# Mutating an antibody Fv against a LuxR-type helix-turn-helix protein

Target, an HTH luxR-type domain-containing protein from Alphaproteobacteria: MKAHPSLPAASSTPALEALTDRQRECLQLAATGLTSSGIGERLGLSPRTVDEHLMTACSVLGVRTRIQAVACLAVAARRADEPRSFLP

Starting Fv: VH: QVQLVQSGAEVKKPGASVKVSCKASGYILKDDDFNWVRQAPRQGLEWMGMINSRDDVERYAQKFKDRVTMTRDTSTSTVYMELSSLRSEDTAVYYCARNDNGGTPRQYKVYWGQGTLVTVSS VL: DIVMTQTPLSLSVTPGQPASISCRSSESLQLGFFSAYLYWYLHKPGQPPQLLIYLGSRRYSGVPDRFSGSGSGTDFTLKISRVEAEDVGVYYCMQRLELPYTFGGGTKVEIK

Folding the sequences together gives this model.
């Protein structure tokens, strides 16, 4: 029985591909525990602009919180990084 | 089709200022970073600073912080780098580079201007 | 500031042979499981820098597949599987993890 192919779910893959580069960068930095101010210092943005990117990223991914959005991105990254988790 | 066209070569005396322009044809409205990078003769690439097109946040390398100003004019889709109190070691080719942060990962794009030679000599 | 150290300073390569360039950063360029904020450029005289590899290992649009980037943390490698005459120039690694962005010192690649 081939119970579960390792391909990403269609709904999560298209949503992840809809993130802009900036939204993805903001999420990746948020995953390290940086505040919007810390993210802005790293990217050359105001904290308000960072918050807007993160809010839009949540909307694009269909989640309510940036922790949930980070989780979506982290799961996809783990699947791409190792034989037991990778992207197609 | 996006092109970055920089202003022409300049010859300056020590103590003067130079203002290099970088015009982005086609598109500048989004969350783009404009970076300025220079290369002095027989030297490596050196990042000078950046300006973000969305909220006009500027960041400068500490080496240039007291002498450089980066600005933009959205009505003409042009960014500027002004370097003051020029010294002979500021002789270099100055490049602008645009990172398109609004694209998806499959469409990652960076665009470079053709470079502007600034020569500082007595 | 993150210091980027490249080796070697120069390479002289027989056409068709491989080349390998190393880049080491003073701090990790990698955020957990995500791609490293490490970029490889080729700079030819009279031309602007050309991006070859972004995020450690992804080839930029139009870059031939003989170019590959690898590495993680603080240690990164650019490989050219078969060097061609058009590959001559100075190669730079660059980090974009934190400001100020910094470049390595460069590696000059020549055909012998």
């Amino acid at each position: 029985m081939k119970a579960h192919p390792s391909l990403p779910a269609a709904s999560s893959t298209p949503a992840l591909e809809a993130l802009t580069d900036r939204q993805r960068e903001c999420l990746q930095l948020a995953a390290t525990g940086l505040t919007s101010s810390g993210i802005g210092e790293r990217l050359g943005l105001s904290p308000r602009t960072v918050d807007e990117h993160l809010m839009t990223a949540c909307s694009v991914l269909g989640v309510r919180t940036r922790i949930q959005a980070v989780a979506c991105l982290a799961v996809a990254a783990r699947r791409a990084d190792e034989p037991r988790s990778f992207l197609p | 089709q996006v092109q970055l066209v920089q202003s022409g070569a300049e010859v300056k005396k020590p103590g003067a200022s130079v203002k290099v322009s970088c015009k982005a044809s086609g598109y500048i409205l989004k969350d783009d970073d404009f970076n300025w990078v220079r290369q002095a003769p027989r030297q490596g690439l050196e990042w000078m600073g950046m300006i973000n097109s969305r909220d006009d946040v500027e960041r400068y390398a500490q080496k240039f912080k007291d002498r450089v100003t980066m600005t933009r004019d959205t009505s003409t889709s042009t960014v500027y780098m002004e370097l003051s109190s020029l010294r002979s070691e500021d002789t270099a080719v100055y490049y602008c580079a645009r990172n398109d942060n609004g694209g998806t990962p499959r469409q990652y794009k960076v665009y470079w201007g053709q470079g502007t030679l600034v020569t500082v000599s007595s | 500031d993150i210091v980027m150290t490249q080796t070697p300073l120069s390479l002289s390569v027989t056409p068709g042979q491989p080349a390998s360039i190393s880049c080491r950063s003073s701090e990790s360029l990698q955020l957990g499981f995500f791609s490293a904020y490490l970029y490889w450029y080729l700079h030819k005289p009279g031309q602007p820098p050309q991006l070859l590899i972004y995020l450690g290992s992804r080839r930029y649009s139009g870059v031939p597949d003989r170019f590959s980037g690898s590495g993680s943390g603080t240690d990164f490698t650019l490989k050219i599987s078969r060097v061609e005459a058009e590959d001559v120039g100075v190669y730079y690694c660059m980090q974009r993890l934190e400001l100020p962005y910094t470049f390595g010192g460069g590696t000059k690649v020549e055909i012998k």

The site is largely helical. The heavy chain meets target Asp21, Arg22, Arg24 and the stretch from Glu41 to His53, including the Gly44–Ser46 loop. The light chain covers target Glu25, Gln28, Arg42 and a nonpolar patch around Leu29, Ala31 and Leu73.

Structures here are predictions, and every effect on binding is computed from them, not measured. Binder residues are labelled heavy or light, and all others are the target's. Numbering runs sequentially along each chain. Each round mutates the template, the best design so far.

## Round 1

Heavy p.Asp31Gly/p.Asp33Leu and light p.Phe33Pro/p.Arg96Met replace, respectively, a hydrogen bond to His53, a salt bridge with Arg22, packing against Arg78 and a salt bridge with Glu25. The variant is expected to be a much weaker binder. It cannot be placed reliably, perhaps because several polar pairings go at once.

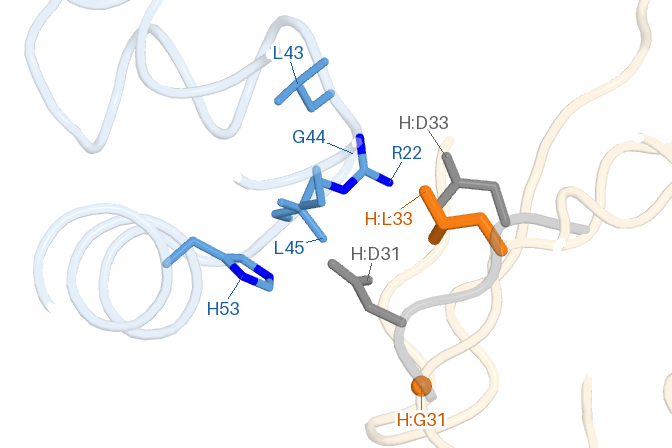
Heavy p.Asp31Gly/p.Asp33Leu is overlaid on the earlier pose near Arg22 and His53, with old side chains gray, new ones orange and target residues blue. Here and below, any dashes link polar atoms that lie close in one sampled model; the description keeps to bonds found in a majority of the models.

## Round 2

Heavy p.Asp55Leu changes a CDR-H2 residue that hydrogen-bonds to Thr49 and to the backbone and side chain of Ser46. This is computed to be strongly unfavorable, and no dependable pose emerges. Leucine is similar in size but cannot accept these bonds, so the carboxylate probably serves as an anchor.

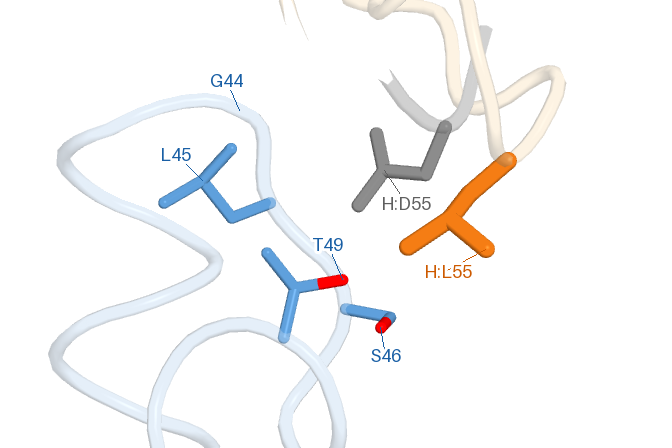
Heavy p.Asp55Leu is shown with Ser46 and Thr49.

## Round 3

Heavy p.Arg54His/p.Asp100Ser/p.Arg106Lys accompanies light p.Leu31Asn. Heavy Arg54 rests on Thr49 and pairs with Glu52, heavy Asp100 and Arg106 graze Asp21 and Glu17 respectively, and light Leu31 lies against Gln28, Leu29 and Thr32.

A weaker binder is expected. Heavy His54 hydrogen-bonds to Thr49, but the Glu52 and Glu25 salt bridges go, and light Asn31 hardly reaches its neighbors. Lost nonpolar packing may contribute.

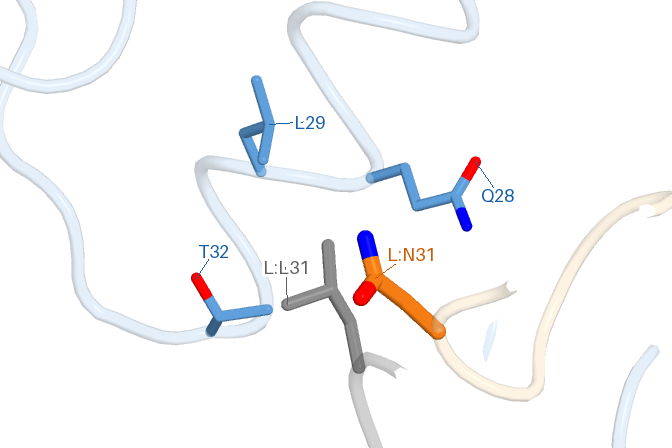
Light p.Leu31Asn appears beside Gln28, Leu29 and Thr32.

## Round 4

Heavy p.Met50Trp/p.Asn52Ser/p.Val57Met alters residues facing Leu43 through Ser46, while light p.Phe34Thr replaces a ring nestled against Gln28, Ala31, Leu73, Ala74 and Ala77. The set is computed to be highly unfavorable, leaving the pose uncertain. Threonine may be too small for that patch, though the heavy mutations could also be responsible.

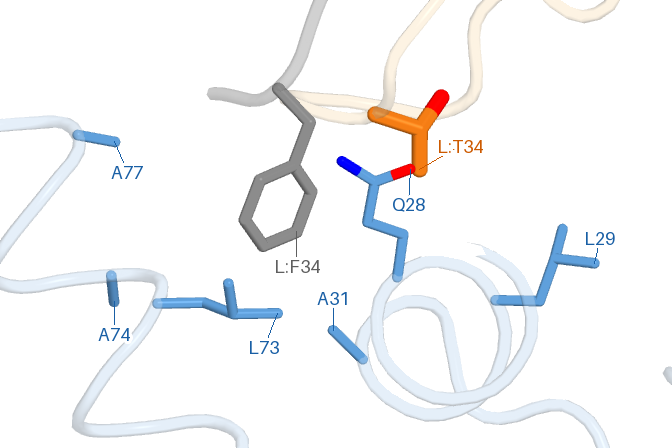
Light p.Phe34Thr is drawn with Gln28, Ala31, Leu73 and Ala77.

## Round 5

Heavy p.Asp33Tyr/p.Asp55Tyr changes the partners of Arg22, Ser46 and Thr49, and light p.Phe33Asp/p.Phe34Leu changes the rings on Arg78 and the Leu73 patch. The result is expected to be a far weaker binder, with no trustworthy placement. Given round 2, losing heavy Asp55 might be enough.

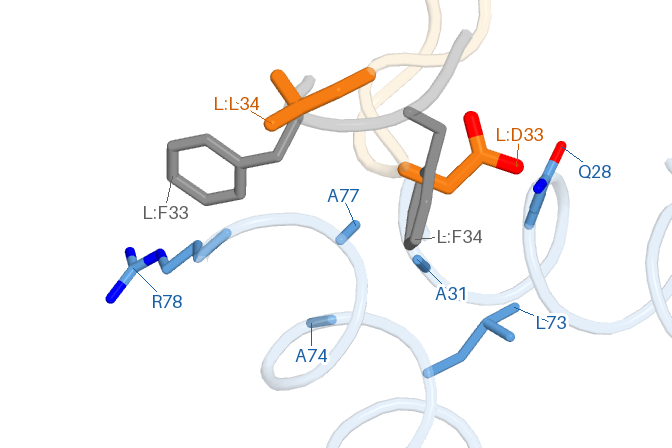
Light p.Phe33Asp/p.Phe34Leu is overlaid on the earlier pose near Leu73, Ala77 and Arg78.

## Round 6

Heavy p.Arg54Gly/p.Gly103Pro/p.Thr104Ser/p.Arg106Ser replaces the partner of Glu52, a glycine bonded backbone to backbone with Asp21, and two residues skimming the Glu17 region. It is computed to be unfavorable.

Heavy Ser106 gains a backbone bond with Leu19, but those with Asp21 and Arg22 disappear, as does the Glu52 bridge. Proline lacks an amide hydrogen and may distort CDR-H3.

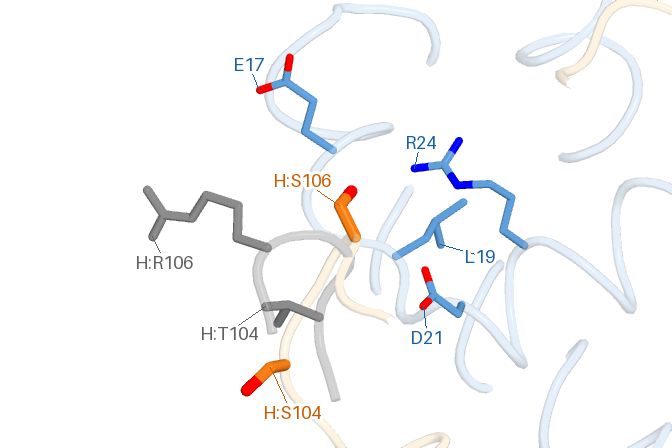
Heavy p.Thr104Ser/p.Arg106Ser appears near Glu17, Leu19 and Asp21, with the old binder overlaid on the new pose.

## Round 7

Heavy p.Asp31Leu replaces the CDR-H1 residue that hydrogen-bonds to His53. The variant is expected to be a weaker binder. The leucine finds no lasting contact and light Phe34 leaves Ala77. This edge of the site seems to suit a polar side chain.

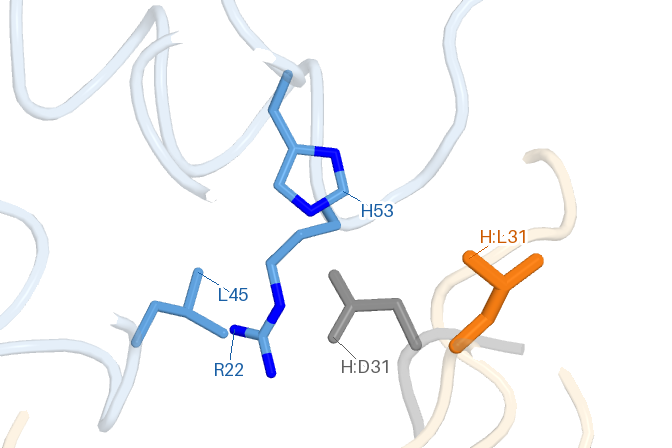
Heavy p.Asp31Leu is shown with Arg22, Leu45 and His53.

## Round 8

Heavy p.Asn99Gln/p.Gly102Asp joins light p.Ser35Asp/p.Arg96Lys. Light Arg96 forms a salt bridge with Glu25, heavy Gly102 brushes Thr20, and the others have no consistent contact. The combination is computed to be favorable and becomes the template.

Light Asp35 packs against Gln28 and hydrogen-bonds to it, while heavy Thr104 and Tyr108 gain contact with Asp21. These gains may outweigh the lost Glu25 bridge and reduced packing on Leu45, but no mutation is isolated.

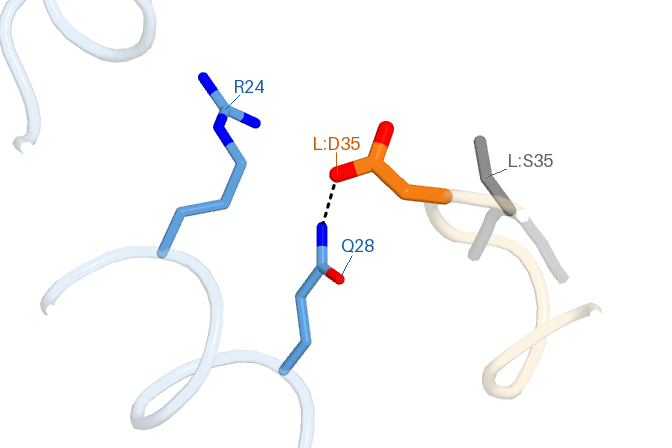
Light p.Ser35Asp appears with Arg24 and Gln28.

## Round 9

Heavy p.Asp33Asn/p.Arg54Gln/p.Asp55Val and light p.Asp35Ser neutralize the partners of Arg22, Glu52, Ser46, Thr49 and Gln28. A much weaker binder is expected.

The Fv shifts, with heavy Asn33 bonding to the backbone of Leu43 and Gly44 and heavy Val55 only grazing Ser46. Losing the heavy-chain carboxylates plausibly lets it slide.

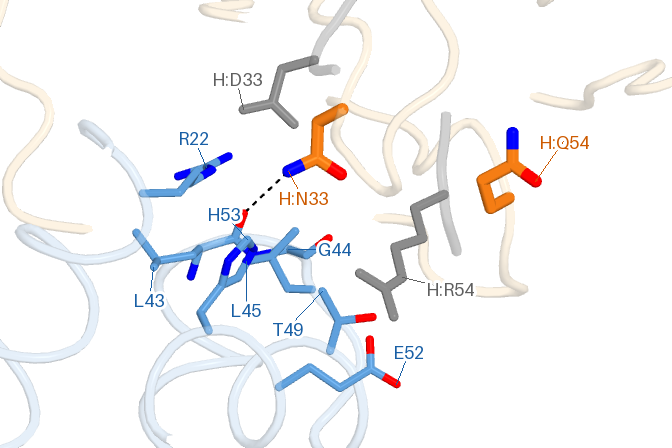
Heavy p.Asp33Asn/p.Arg54Gln is drawn with Arg22, Leu43, Gly44 and Glu52.

## Round 10

Light p.Phe33Asn replaces a CDR-L1 ring that now only skims Ala77. The mutation is computed to be favorable and is carried forward. Asparagine touches Ala77 just as faintly, so the contacts do not explain the gain.

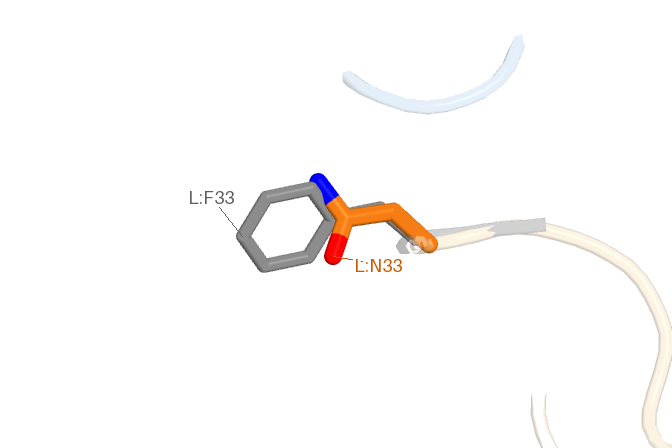
Light p.Phe33Asn is shown with no target residue near enough to draw.

## Round 11

Heavy p.Arg54Tyr/p.Pro105Arg/p.Arg106His comes with light p.Leu29Val. Heavy Arg54 contacts Thr49 and Glu52, heavy Pro105 rests on Arg24, heavy Arg106 grazes Glu17, and light Leu29 has no stable contact. Expected to be a stronger binder, this variant becomes the template.

Heavy His106 packs against Glu17 and hydrogen-bonds to it. Heavy Arg105 bonds through its backbone to Asp21 and lies on Arg24 despite their like charges. A better seated CDR-H3 may offset the lost Glu52 bridge.

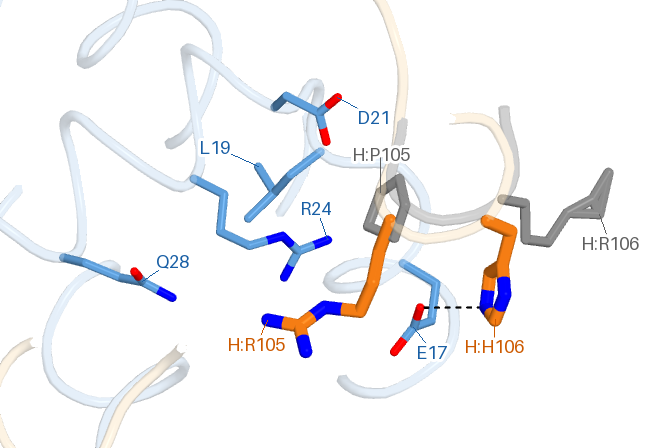
Heavy p.Pro105Arg/p.Arg106His appears with Glu17, Asp21 and Arg24.

## Round 12

Heavy p.Leu29Phe/p.His106Gly changes a residue without steady contact and the partner of Glu17. Light p.Leu31Ile/p.Leu97Val changes one leucine lying on Gln28, Leu29 and Thr32 and another whose backbone bonds to Arg42. The computed effect is neutral, and the template stays.

The Arg42 bond survives, the Glu17 and Thr32 contacts go, and heavy Thr104 meets Ala18. The Glu17 bond therefore looks dispensable.

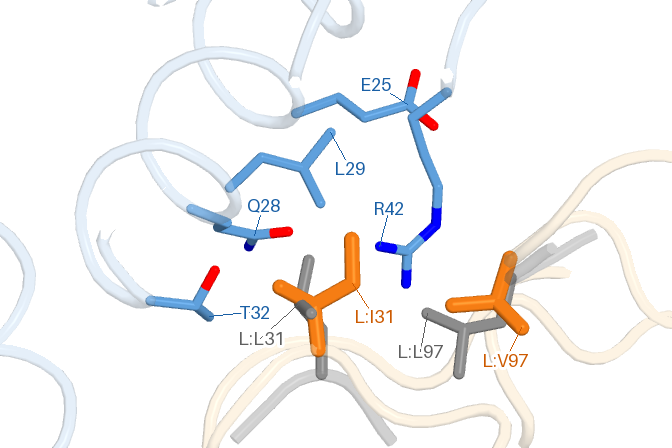
Light p.Leu31Ile/p.Leu97Val is shown with target Gln28, Leu29, Thr32 and Arg42.

## Round 13

Heavy p.Asn52Leu alters a residue only lightly touching Arg22, Gly44 and Leu45. It is computed to be strongly unfavorable.

Leucine packs along Gly44 to Ser46, but the pose moves, and heavy Asp31 loses its Arg22 salt bridge and approaches the like-charged Glu52. The added packing apparently comes at the expense of polar pairings nearby.

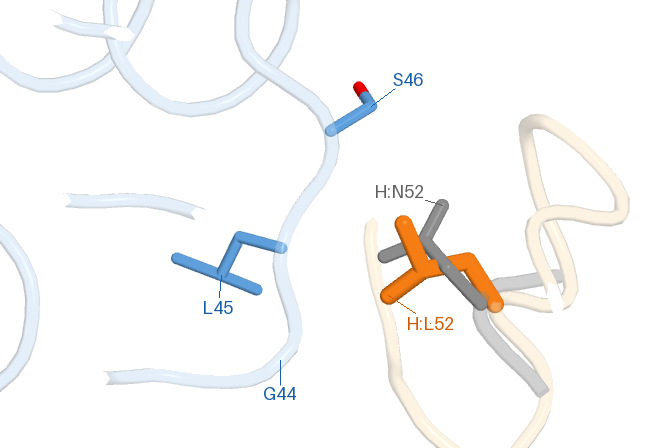
Heavy p.Asn52Leu appears beside Gly44, Leu45 and Ser46, with the old binder overlaid on the new pose.

## Round 14

Heavy p.Arg105Ile changes the residue on Asp21 and Arg24. In light p.Gln30Asn/p.Asn33Glu/p.Asp35Ser, the old residues respectively lack steady contact, brush Ala77 and bond to Gln28. An equally strong binder is expected, or nearly so, and the template is kept.

Heavy Ile105 retains the backbone bond and Arg24 packing, and light Ser35 still bonds to Gln28, which probably explains the tolerance.

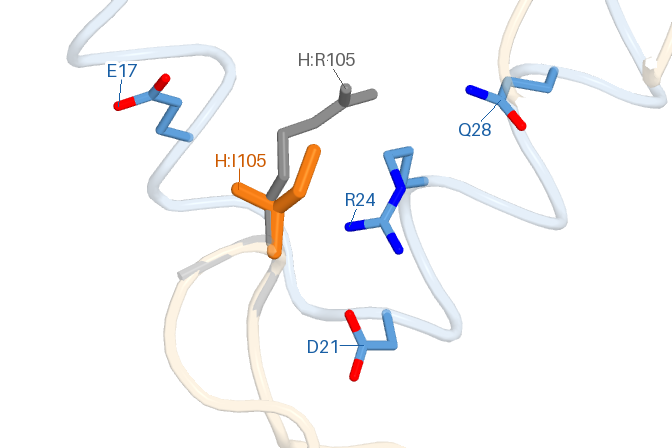
Heavy p.Arg105Ile is drawn with Glu17, Asp21 and Arg24.

## Round 15

Heavy p.Tyr54Phe removes the hydroxyl from a ring grazing Thr49 and Glu52. The mutation is computed to be about neutral and is not adopted. Phenylalanine still brushes Thr49, suggesting that the hydroxyl adds little.

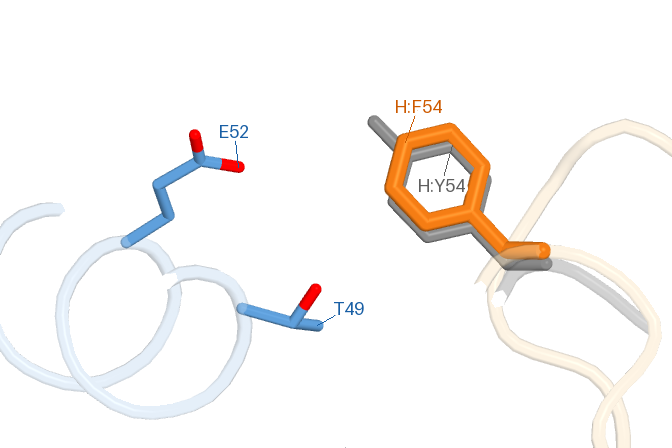
Heavy p.Tyr54Phe is shown with Thr49 and Glu52.

## Round 16

Heavy p.Asp55Glu/p.Gly103Glu changes the partners of Leu45, Ser46, Thr49 and the Asp21 backbone. Light p.Phe34Met/p.Tyr37Trp changes the ring on the Leu73 patch and a tyrosine that rests on Glu25 and bonds to Gln28.

The variant is expected to be a far weaker binder, and no reliable pose forms. These positions may need a precise shape as well as suitable chemistry, though their effects cannot be separated.

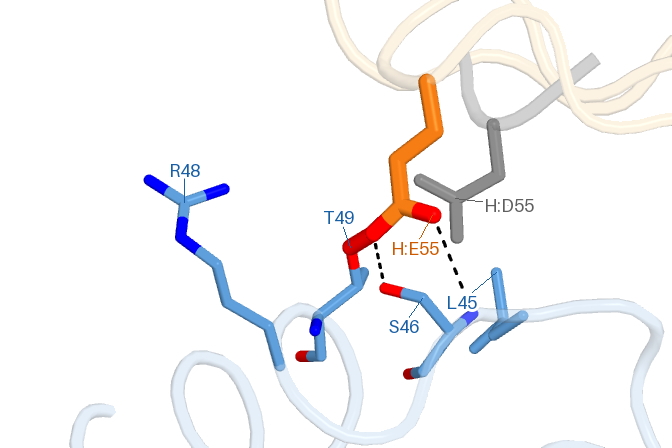
Heavy p.Asp55Glu appears with Leu45, Ser46 and Thr49.

## The resulting design

The best design is the round 11 template: VH: QVQLVQSGAEVKKPGASVKVSCKASGYILKDDDFNWVRQAPRQGLEWMGMINSYDDVERYAQKFKDRVTMTRDTSTSTVYMELSSLRSEDTAVYYCARQDNDGTRHQYKVYWGQGTLVTVSS VL: DIVMTQTPLSLSVTPGQPASISCRSSESVQLGNFDAYLYWYLHKPGQPPQLLIYLGSRRYSGVPDRFSGSGSGTDFTLKISRVEAEDVGVYYCMQKLELPYTFGGGTKVEIK

It carries heavy p.Arg54Tyr/p.Asn99Gln/p.Gly102Asp/p.Pro105Arg/p.Arg106His and light p.Leu29Val/p.Phe33Asn/p.Ser35Asp/p.Arg96Lys. Its interface is confidently predicted, and it is expected to be a much stronger binder than the starting Fv.

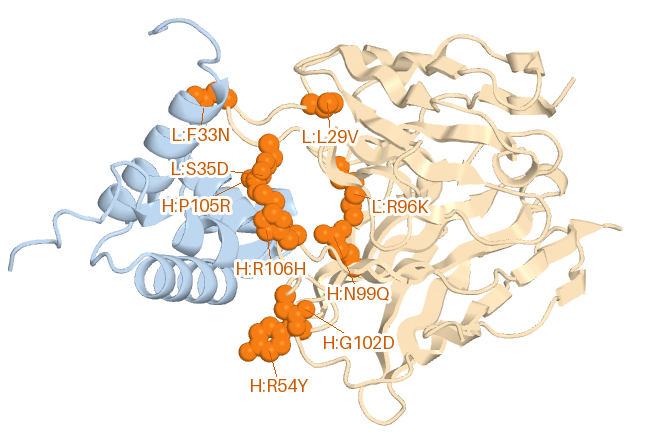
The final complex shows the target in pale blue, the binder in pale orange and mutated side chains as orange spheres.

## What the target wants

The predictions favor short polar side chains around Arg22 and the Gly44–Ser46 loop. Single mutations support heavy Asp55 at Ser46 and Thr49, heavy Asp31 at Arg22 and His53, and heavy Asn52 beside the loop. Leucine is computed to be unfavorable at all three.

Combined mutations give less direct support for heavy Asp33 opposite Arg22, heavy Gly103 against the Asp21 backbone, and light Leu31 and Phe34 on the nonpolar patch. Gln28 takes hydrogen bonds from light Tyr37 and from aspartate or serine at light 35. Asparagine is preferred to phenylalanine at light 33, while heavy 54, 105 and 106 allow some variety.

The favored designs avoid trading the polar anchors for hydrophobic bulk and, more tentatively, avoid proline at heavy 103 and loss of the ring at light 34.